The starting design is a helical minibinder of 94 residues, modelled against tRNA-(guanine-N1)-methyltransferase, of which the sequence here may be only one domain.

Target: MAEFIEAAALAQLRDPGLAPTFPKGLPVLLIKKNGALFALENRCPHLGCPLTLGSLDGDVLTCPCHDWRFDIRSGRFLDAPELGLKIYRTRIAEGKIFVEV

Starting binder: GPASPEAQEDFRKVLRVFKKDFGRDAKKNGYSEKDKETFVMFLELFAEKKGDKYQKLADAVKKAKSFEDIVKVMADAAKENGAEDEMEKVLKEQ

Here is the predicted structure of the unmutated complex.
């Protein structure tokens, strides 16, 4: 059953910023950008590379290992959208970020 | 028989990734085994979504020992999938 799990303190996440979290042990990347939060699977489909040290340019997240690029809103790999990252829902409550997993 | 529109569209995606891995900038730095491995892994993932013909393509690319051999493998596959003109365009941008 999916539930919202506390993943991070909002104040600890830079804007723009990327932060690894592990709600229920699942690798989830939090992205804060212009006051908005995104939560994506933190394992690139290519080789399982964590995206934490990747780069964010606009809505495009680039994997640091082999430069695969993902749209952070859909999670889709830009060159072949059949592949991508799972997207998770987020909530903010009492200064904390929750991820539904 | 002639390739379906879906097969042509799918192969255009494959060629887009191929161009990025082995395109114009790859020639500045030369062919590398890492570039081949990267492209093979894409083909294997794509095969899981689109079927065994892309696994066969991945296996053929994996066996290639030179960039010229990879180009030959890709050109043959492009012809089979109705994307020969797109392959020629990719090569001209080299």
């Amino acid at each position: 059953m999916a539930e919202f799990i506390e993943a991070a303190a909002l104040a600890q996440l830079r804007d723009p910023g990327l932060a690894p979290t592990f709600p229920k042990g699942l690798p989830v990347l939090l992205i804060k950008k212009n006051g908005a939060l995104f939560a994506l699977e933190n394992r690139c489909p290519h080789l399982g590379c964590p995206l934490t040290l990747g780069s964010l340019d606009g809505d495009v997240l680039t994997c640091p290992c082999h430069d695969w690029r993902f749209d952070i809103r859909s999670g889709r790999f830009l060159d072949a959208p059949e592949l991508g990252l799972k997207i998770y829902r987020t909530r903010i409550a009492e200064g904390k970020i929750f991820v539904e997993v | 028989g002639p390739a379906s529109p879906e097969a042509q569209e799918d192969f255009r995606k494959v060629l887009r990734v191929f161009k990025k891995d082995f395109g114009r900038d790859a020639k500045k730095n030369g062919y590398s085994e890492k570039d081949k491995e990267t492209f093979v892994m894409f083909l294997e993932l794509f095969a899981e979504k689109k079927g065994d013909k892309y696994q066969k393509l991945a296996d053929a690319v994996k066996k290639a020992k030179s960039f010229e051999d990879i180009v030959k493998v890709m050109a043959d596959a492009a012809k089979e999938n109705g994307a020969e003109d797109e392959m020629e365009k990719v090569l001209k941008e080299q």

Two binder helices form the interface. On helix 3, Thr38, Met41, Phe42, Leu45 and Phe46 cover a largely nonpolar target surface made of His46, Leu47, Trp68, Phe77, Ala80 and Leu83. The binder's Lys13 and Lys20 on helix 1, and Lys50 on helix 3, form salt bridges with an acidic target loop carrying Asp79 and Glu82.

All structures and outcomes here come from computer prediction, and none has been checked by experiment. Each design is compared with the parent sequence, meaning the best one so far.

Q: Does K13L raise predicted binding?

A: It doesn't; it lowers it. The binder's Lys13 lies against the target's Glu82 and forms a salt bridge with it. Leucine cannot pair with a carboxylate, which may be why the model no longer places the binder reliably.

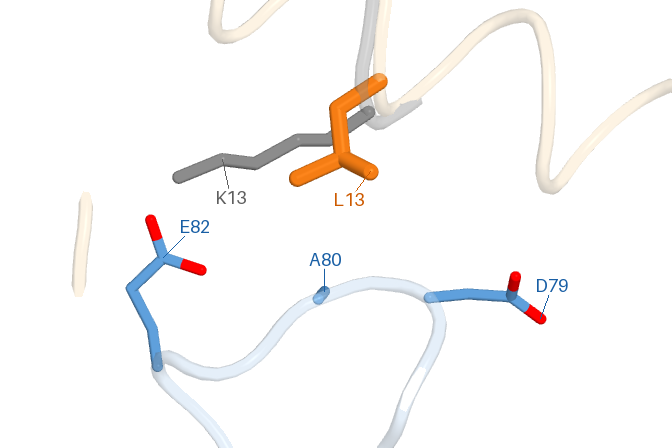
K13L overlaid on the parent's pose near Asp79, Ala80 and Glu82, with the old side chain gray, the new one orange and target residues blue. Throughout, dashed lines are the polar contacts of just the one model drawn; the description keeps to bonds found in a majority of the models.

Q: Is R16H+T38A+L45I a neutral change for predicted binding?

A: No, it is strongly detrimental. In the parent sequence, Arg16 hydrogen-bonds to the backbone of the target's Asp79, Thr38 meets target His46, and Leu45 touches Trp68 and Leu83. The variant has no dependable pose, and the loss cannot be assigned to one substitution.

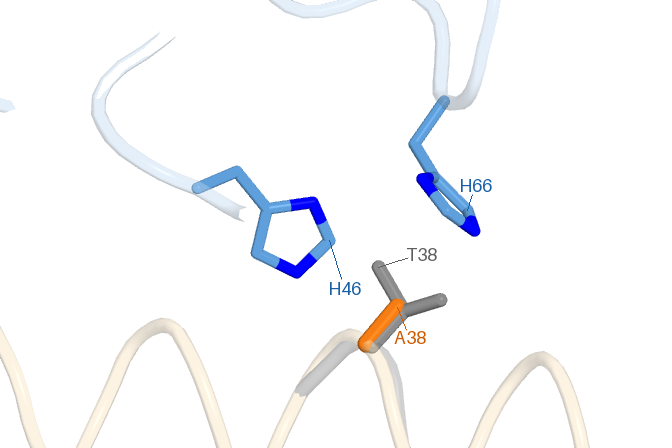
T38A overlaid on the parent's pose, beside target His46 and His66.

Q: Suppose T38Y is present. Is this expected to be a poorer binder?

A: No, a far better one. Thr38 contacts only the target's His46. Tyrosine keeps that contact and its backbone hydrogen bond, and also reaches target Leu47 and His66. The broad ring probably covers surface that the short threonine leaves open. This design becomes the parent sequence.

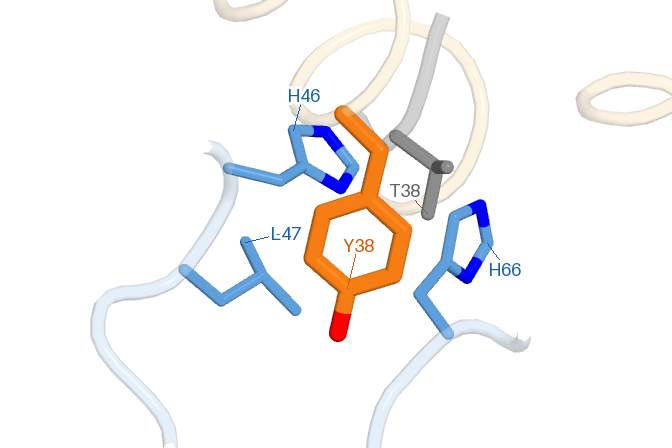
T38Y with target His46, Leu47 and His66.

Q: Does predicted binding survive K49S intact?

A: No, it weakens sharply. Lys49 rests along the target's Glu82 and Leu83 without a salt bridge, so its long chain may serve mainly as packing. Serine has little of that reach, and the binder's placement becomes uncertain.

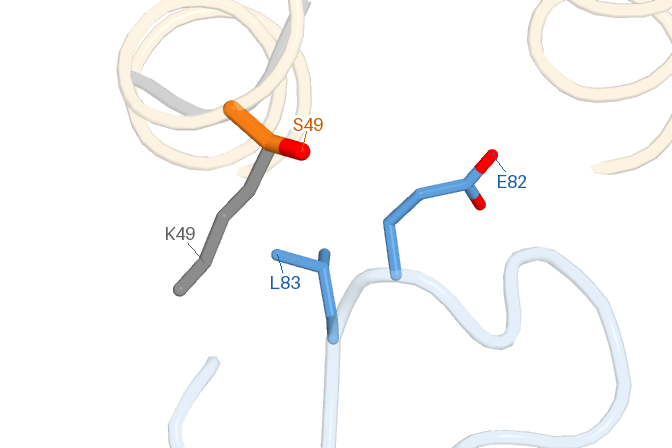
K49S with target Glu82 and Leu83.

Q: Should we expect D21P+Y38E+Y54F to bind worse than the parent sequence?

A: Yes, worse. Glu38 keeps the contacts with the target's His46 and hydrogen-bonds to His66, but loses Leu47. Pro21 gives up Asp21's hydrogen bond to His66 and may strain helix 1, while position 54 stays off the interface. The binder's Arg24 gains bonds to target His66 and Asp67, but Lys20 loses its packing against Asp79. No single cause can be picked out.

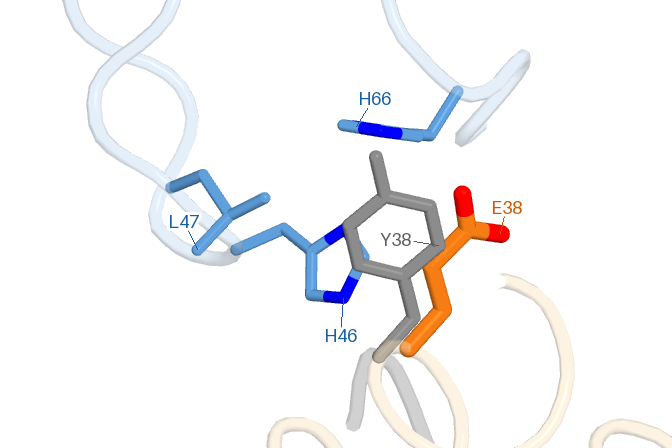
Y38E with target His46, Leu47 and His66.

Q: Does K13H strengthen binding in the prediction?

A: It doesn't; it weakens it greatly, leaving no trustworthy pose. Lys13 now runs along the target's Ala80 and Pro81 as well as pairing with Glu82. Histidine is shorter and mostly uncharged, so this result, like that for leucine, suggests a need for a long, positive side chain.

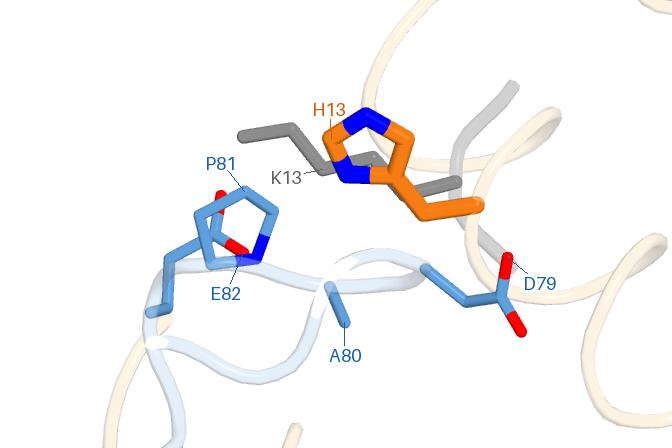
K13H with target Asp79, Ala80, Pro81 and Glu82.

Q: Is K20Y neutral as far as computed binding goes?

A: No, it is very damaging. Lys20 forms a salt bridge with the target's Asp79, although it also sits near the positive Arg69. Tyrosine removes both attraction and repulsion, and the model cannot settle on a complex. The attraction appears to matter more.

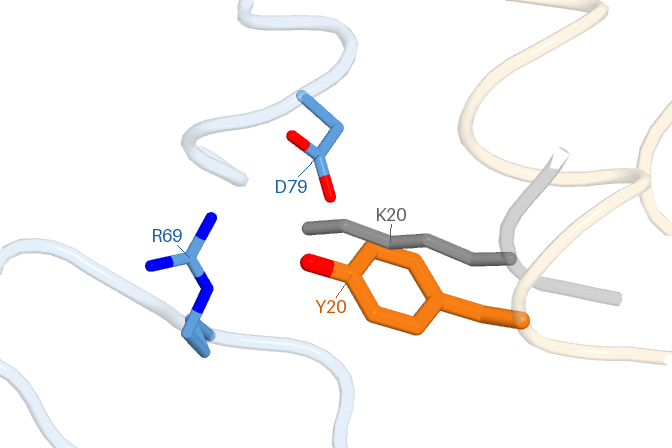
K20Y with target Arg69 and Asp79.

Q: With K20Q+F42V+F46R present, is the binder predicted to be poorer?

A: Yes, much poorer, with no reliable placement. Gln20 lacks the charge to pair with the target's Asp79. Val42 shrinks a ring that touches target Trp68, Phe77, Ala80 and Leu83, and Arg46 replaces another that lies on Ala80 and Glu82. Any of these could contribute.

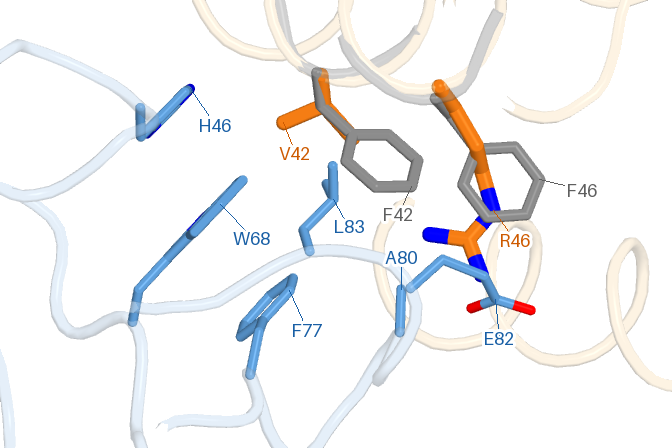
F42V and F46R overlaid on the parent's pose, with target residues including Trp68, Phe77, Ala80 and Leu83.

Q: Does modelled binding come through K20Y+L45A+K50L intact?

A: No, it falls steeply and the pose is doubtful. The substitutions remove the lysines that pair with the target's Asp79 and Glu82 from positions 20 and 50, and shorten the leucine touching target Leu83. K20Y is very damaging alone, so this says little about the other two.

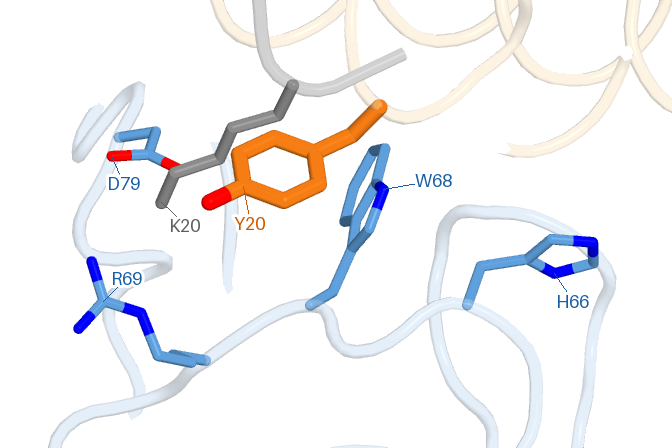
K20Y with target His66, Trp68, Arg69 and Asp79.

Q: Should the M41A design be expected to bind worse than the parent sequence?

A: No, about the same. Met41 lies against the target's His46 and Leu47, which alanine only grazes, and the binder's Tyr38 gains a hydrogen bond to target His66. Tyr38 covers the same residues, perhaps making the methionine dispensable. The parent sequence keeps Met41.

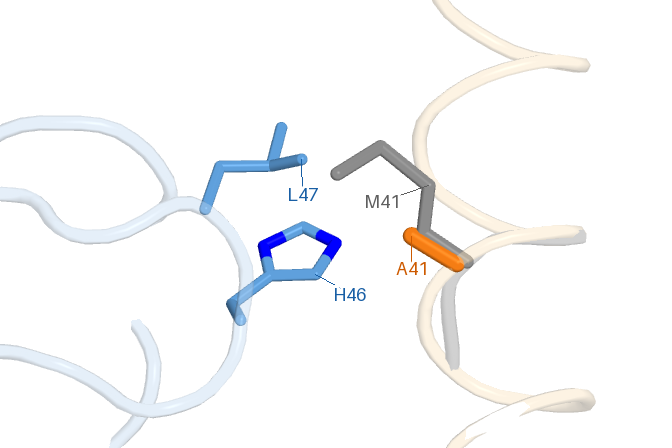
M41A with target His46 and Leu47.

Q: Does F42Y+L45H+K49N raise computed binding?

A: It doesn't; it lowers it greatly, and the arrangement becomes uncertain. Phe42 sits among the target's nonpolar residues, while Leu45 and Lys49 both touch target Leu83. All three replacements bring polar groups toward this greasy surface, a plausible cost, though their separate effects are unknown.

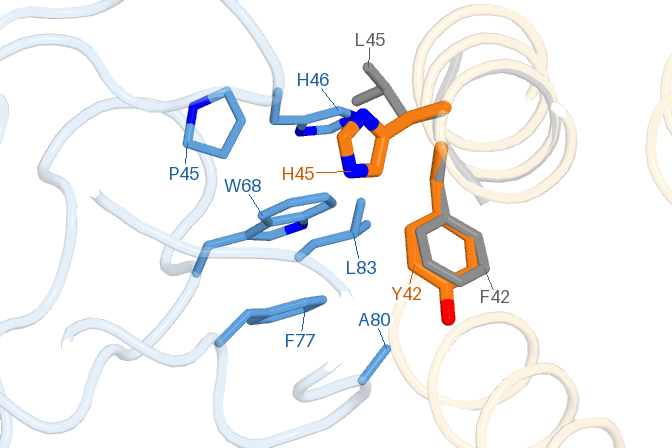
L45H and F42Y overlaid on the parent's pose, with target residues including Trp68, Phe77 and Leu83.

Q: Is R16M a neutral change in the prediction?

A: Yes, roughly neutral. Arg16's hydrogen bond to the backbone of the target's Asp79 gives way to a faint methionine contact. The binder's Arg24 gains a salt bridge with target Asp67, which may compensate. The substitution is not carried forward.

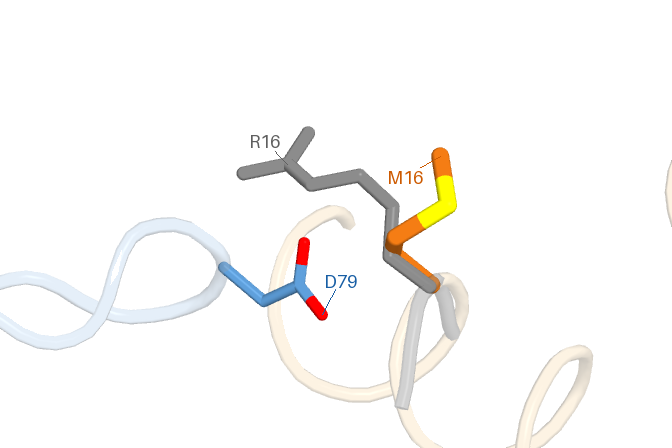
R16M with target Asp79.

Q: Suppose Y38V+F46Y+K49N is present. Does the model predict a poorer binder?

A: Yes, far poorer, and it cannot position the binder with confidence. Valine lacks Tyr38's reach across the target's His46, Leu47 and His66. Tyr46 adds a hydroxyl near target Ala80, and Asn49 shortens the chain beside Glu82 and Leu83. The loss belongs to the combination.

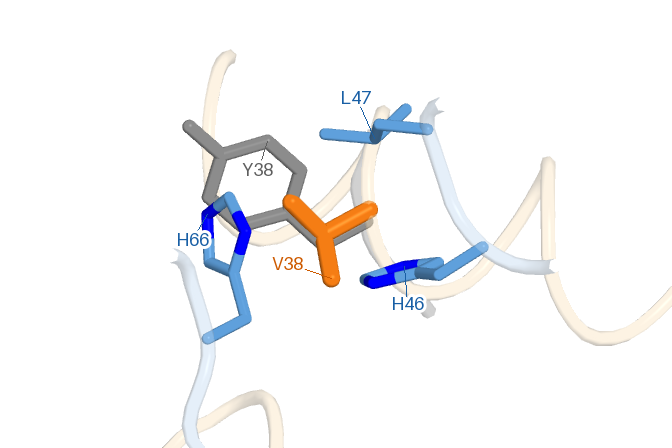
Y38V with target His46, Leu47 and His66.

Q: Does predicted binding hold up under K20I?

A: No, it weakens greatly. Isoleucine still touches the target's Asp79 but cannot form lysine's salt bridge. The binder's Arg16 takes up a bridge to Asp79 and Val17 meets target Trp68, while Lys13 loses Pro81. The new contacts evidently do not replace a charge at position 20.

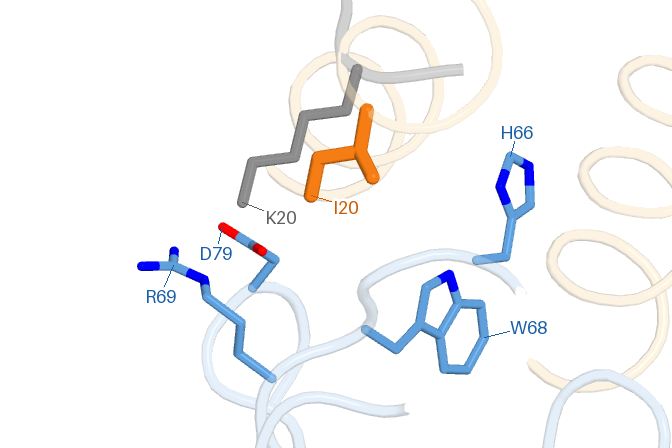
K20I with target His66, Trp68, Arg69 and Asp79.

Q: Should we expect K20L to bind worse than the parent sequence?

A: Yes, far worse. Leucine leaves the target's Asp79 for Asp67 and Trp68. The binder's Arg16 again pairs with Asp79, and Met41 loses target His46. Every replacement tried for Lys20 lacks its positive charge, the likeliest common cause.

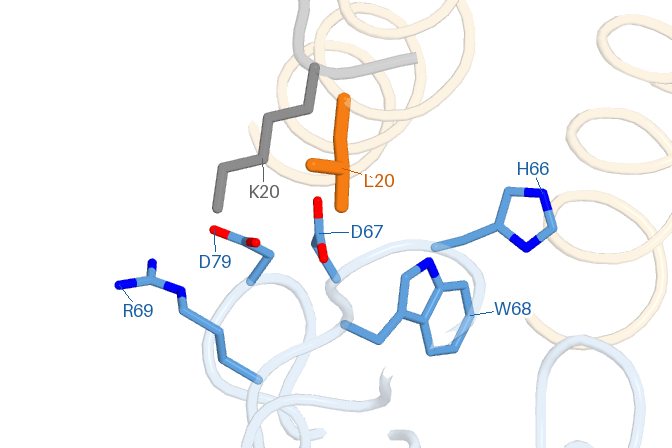
K20L with target His66, Asp67, Trp68, Arg69 and Asp79.

Q: Does A7S+V61I+F67Y raise predicted binding?

A: It does. These binder positions, on helices 1, 4 and 5, make no lasting contact with the target before or after, so contacts do not explain the gain. An effect on the binder's own fold is possible. All three substitutions enter the parent sequence.

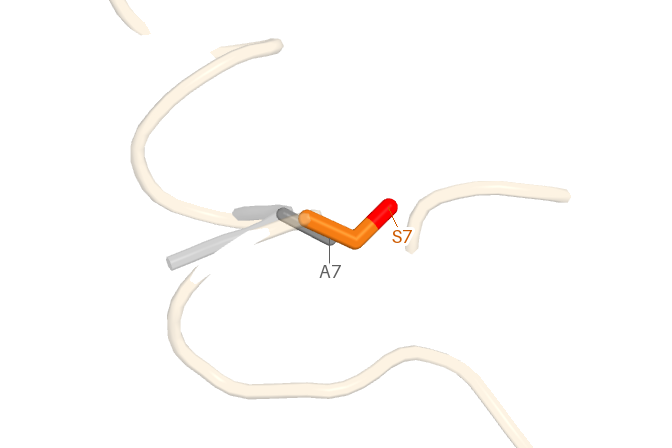
A7S, with no target residue near enough to be drawn.

Q: Is Y38R neutral for modelled binding?

A: No, it is strongly detrimental, and no clear pose emerges. Arginine is long, but exchanges the ring lying across the target's His46, Leu47 and His66 for a flexible, charged chain. Length alone seems insufficient here.

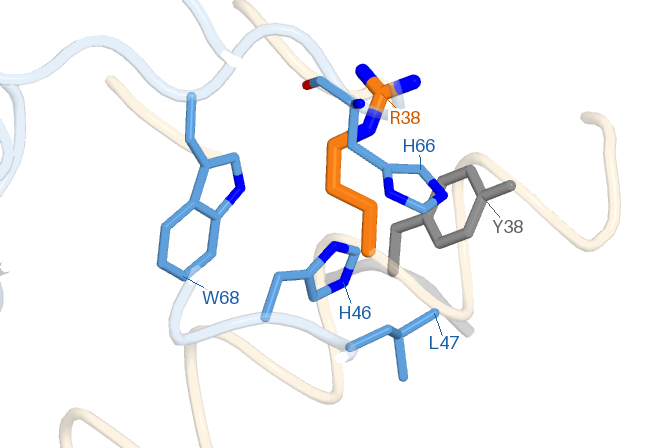
Y38R with target His46, Leu47, His66 and Trp68.

Q: Would F42L be expected to make this a poorer binder?

A: Yes, a much poorer one, whose placement is unreliable. Phe42 contacts the target's Trp68, Phe77, Ala80 and Leu83. Leucine is also nonpolar, but is smaller and not flat, so the site probably depends on the ring's size and shape.

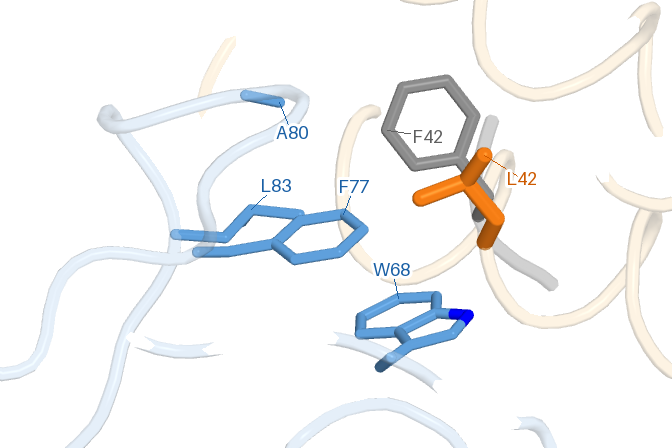
F42L with target Trp68, Phe77, Ala80 and Leu83.

Q: Does predicted binding survive K20Y in the current parent sequence?

A: No, it again drops sharply, without a dependable pose. Tyrosine cannot supply Lys20's salt bridge to the target's Asp79, and the substitutions outside the interface do not offset the change.

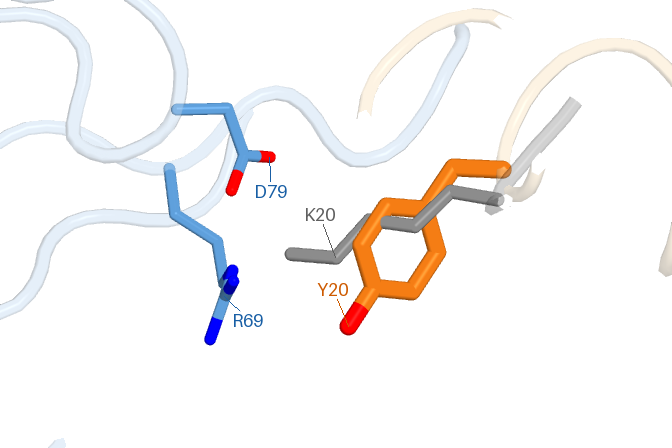
K20Y with target Arg69 and Asp79.

The best design overall carries A7S+T38Y+V61I+F67Y. It is predicted to bind far better than the starting design, and its interface is modelled with confidence.

Final binder: GPASPESQEDFRKVLRVFKKDFGRDAKKNGYSEKDKEYFVMFLELFAEKKGDKYQKLADAIKKAKSYEDIVKVMADAAKENGAEDEMEKVLKEQ

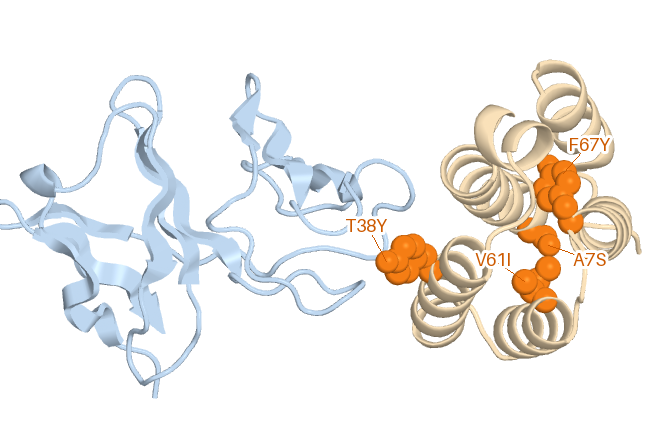
The final complex, with the target pale blue, the binder pale orange and side chains that differ from the start as orange spheres.

For this target, the predictions favor two aromatic anchors on the binder: tyrosine at position 38, spanning target His46, Leu47 and His66, and phenylalanine at 42, among target Trp68, Phe77, Ala80 and Leu83. They also favor lysines along the acidic loop, with binder positions 13 and 20 pairing with Glu82 and Asp79, and position 49 lying along Glu82 and Leu83. The binder's Leu45, Phe46 and Lys50 contact the target too, but change only in combinations, so their individual importance is unsettled. Met41 and Arg16 each tolerate the one substitution tried alone. The changes to avoid, by these predictions, are removing the charge at 13 or 20, shortening the side chain at 49, and giving up either aromatic anchor.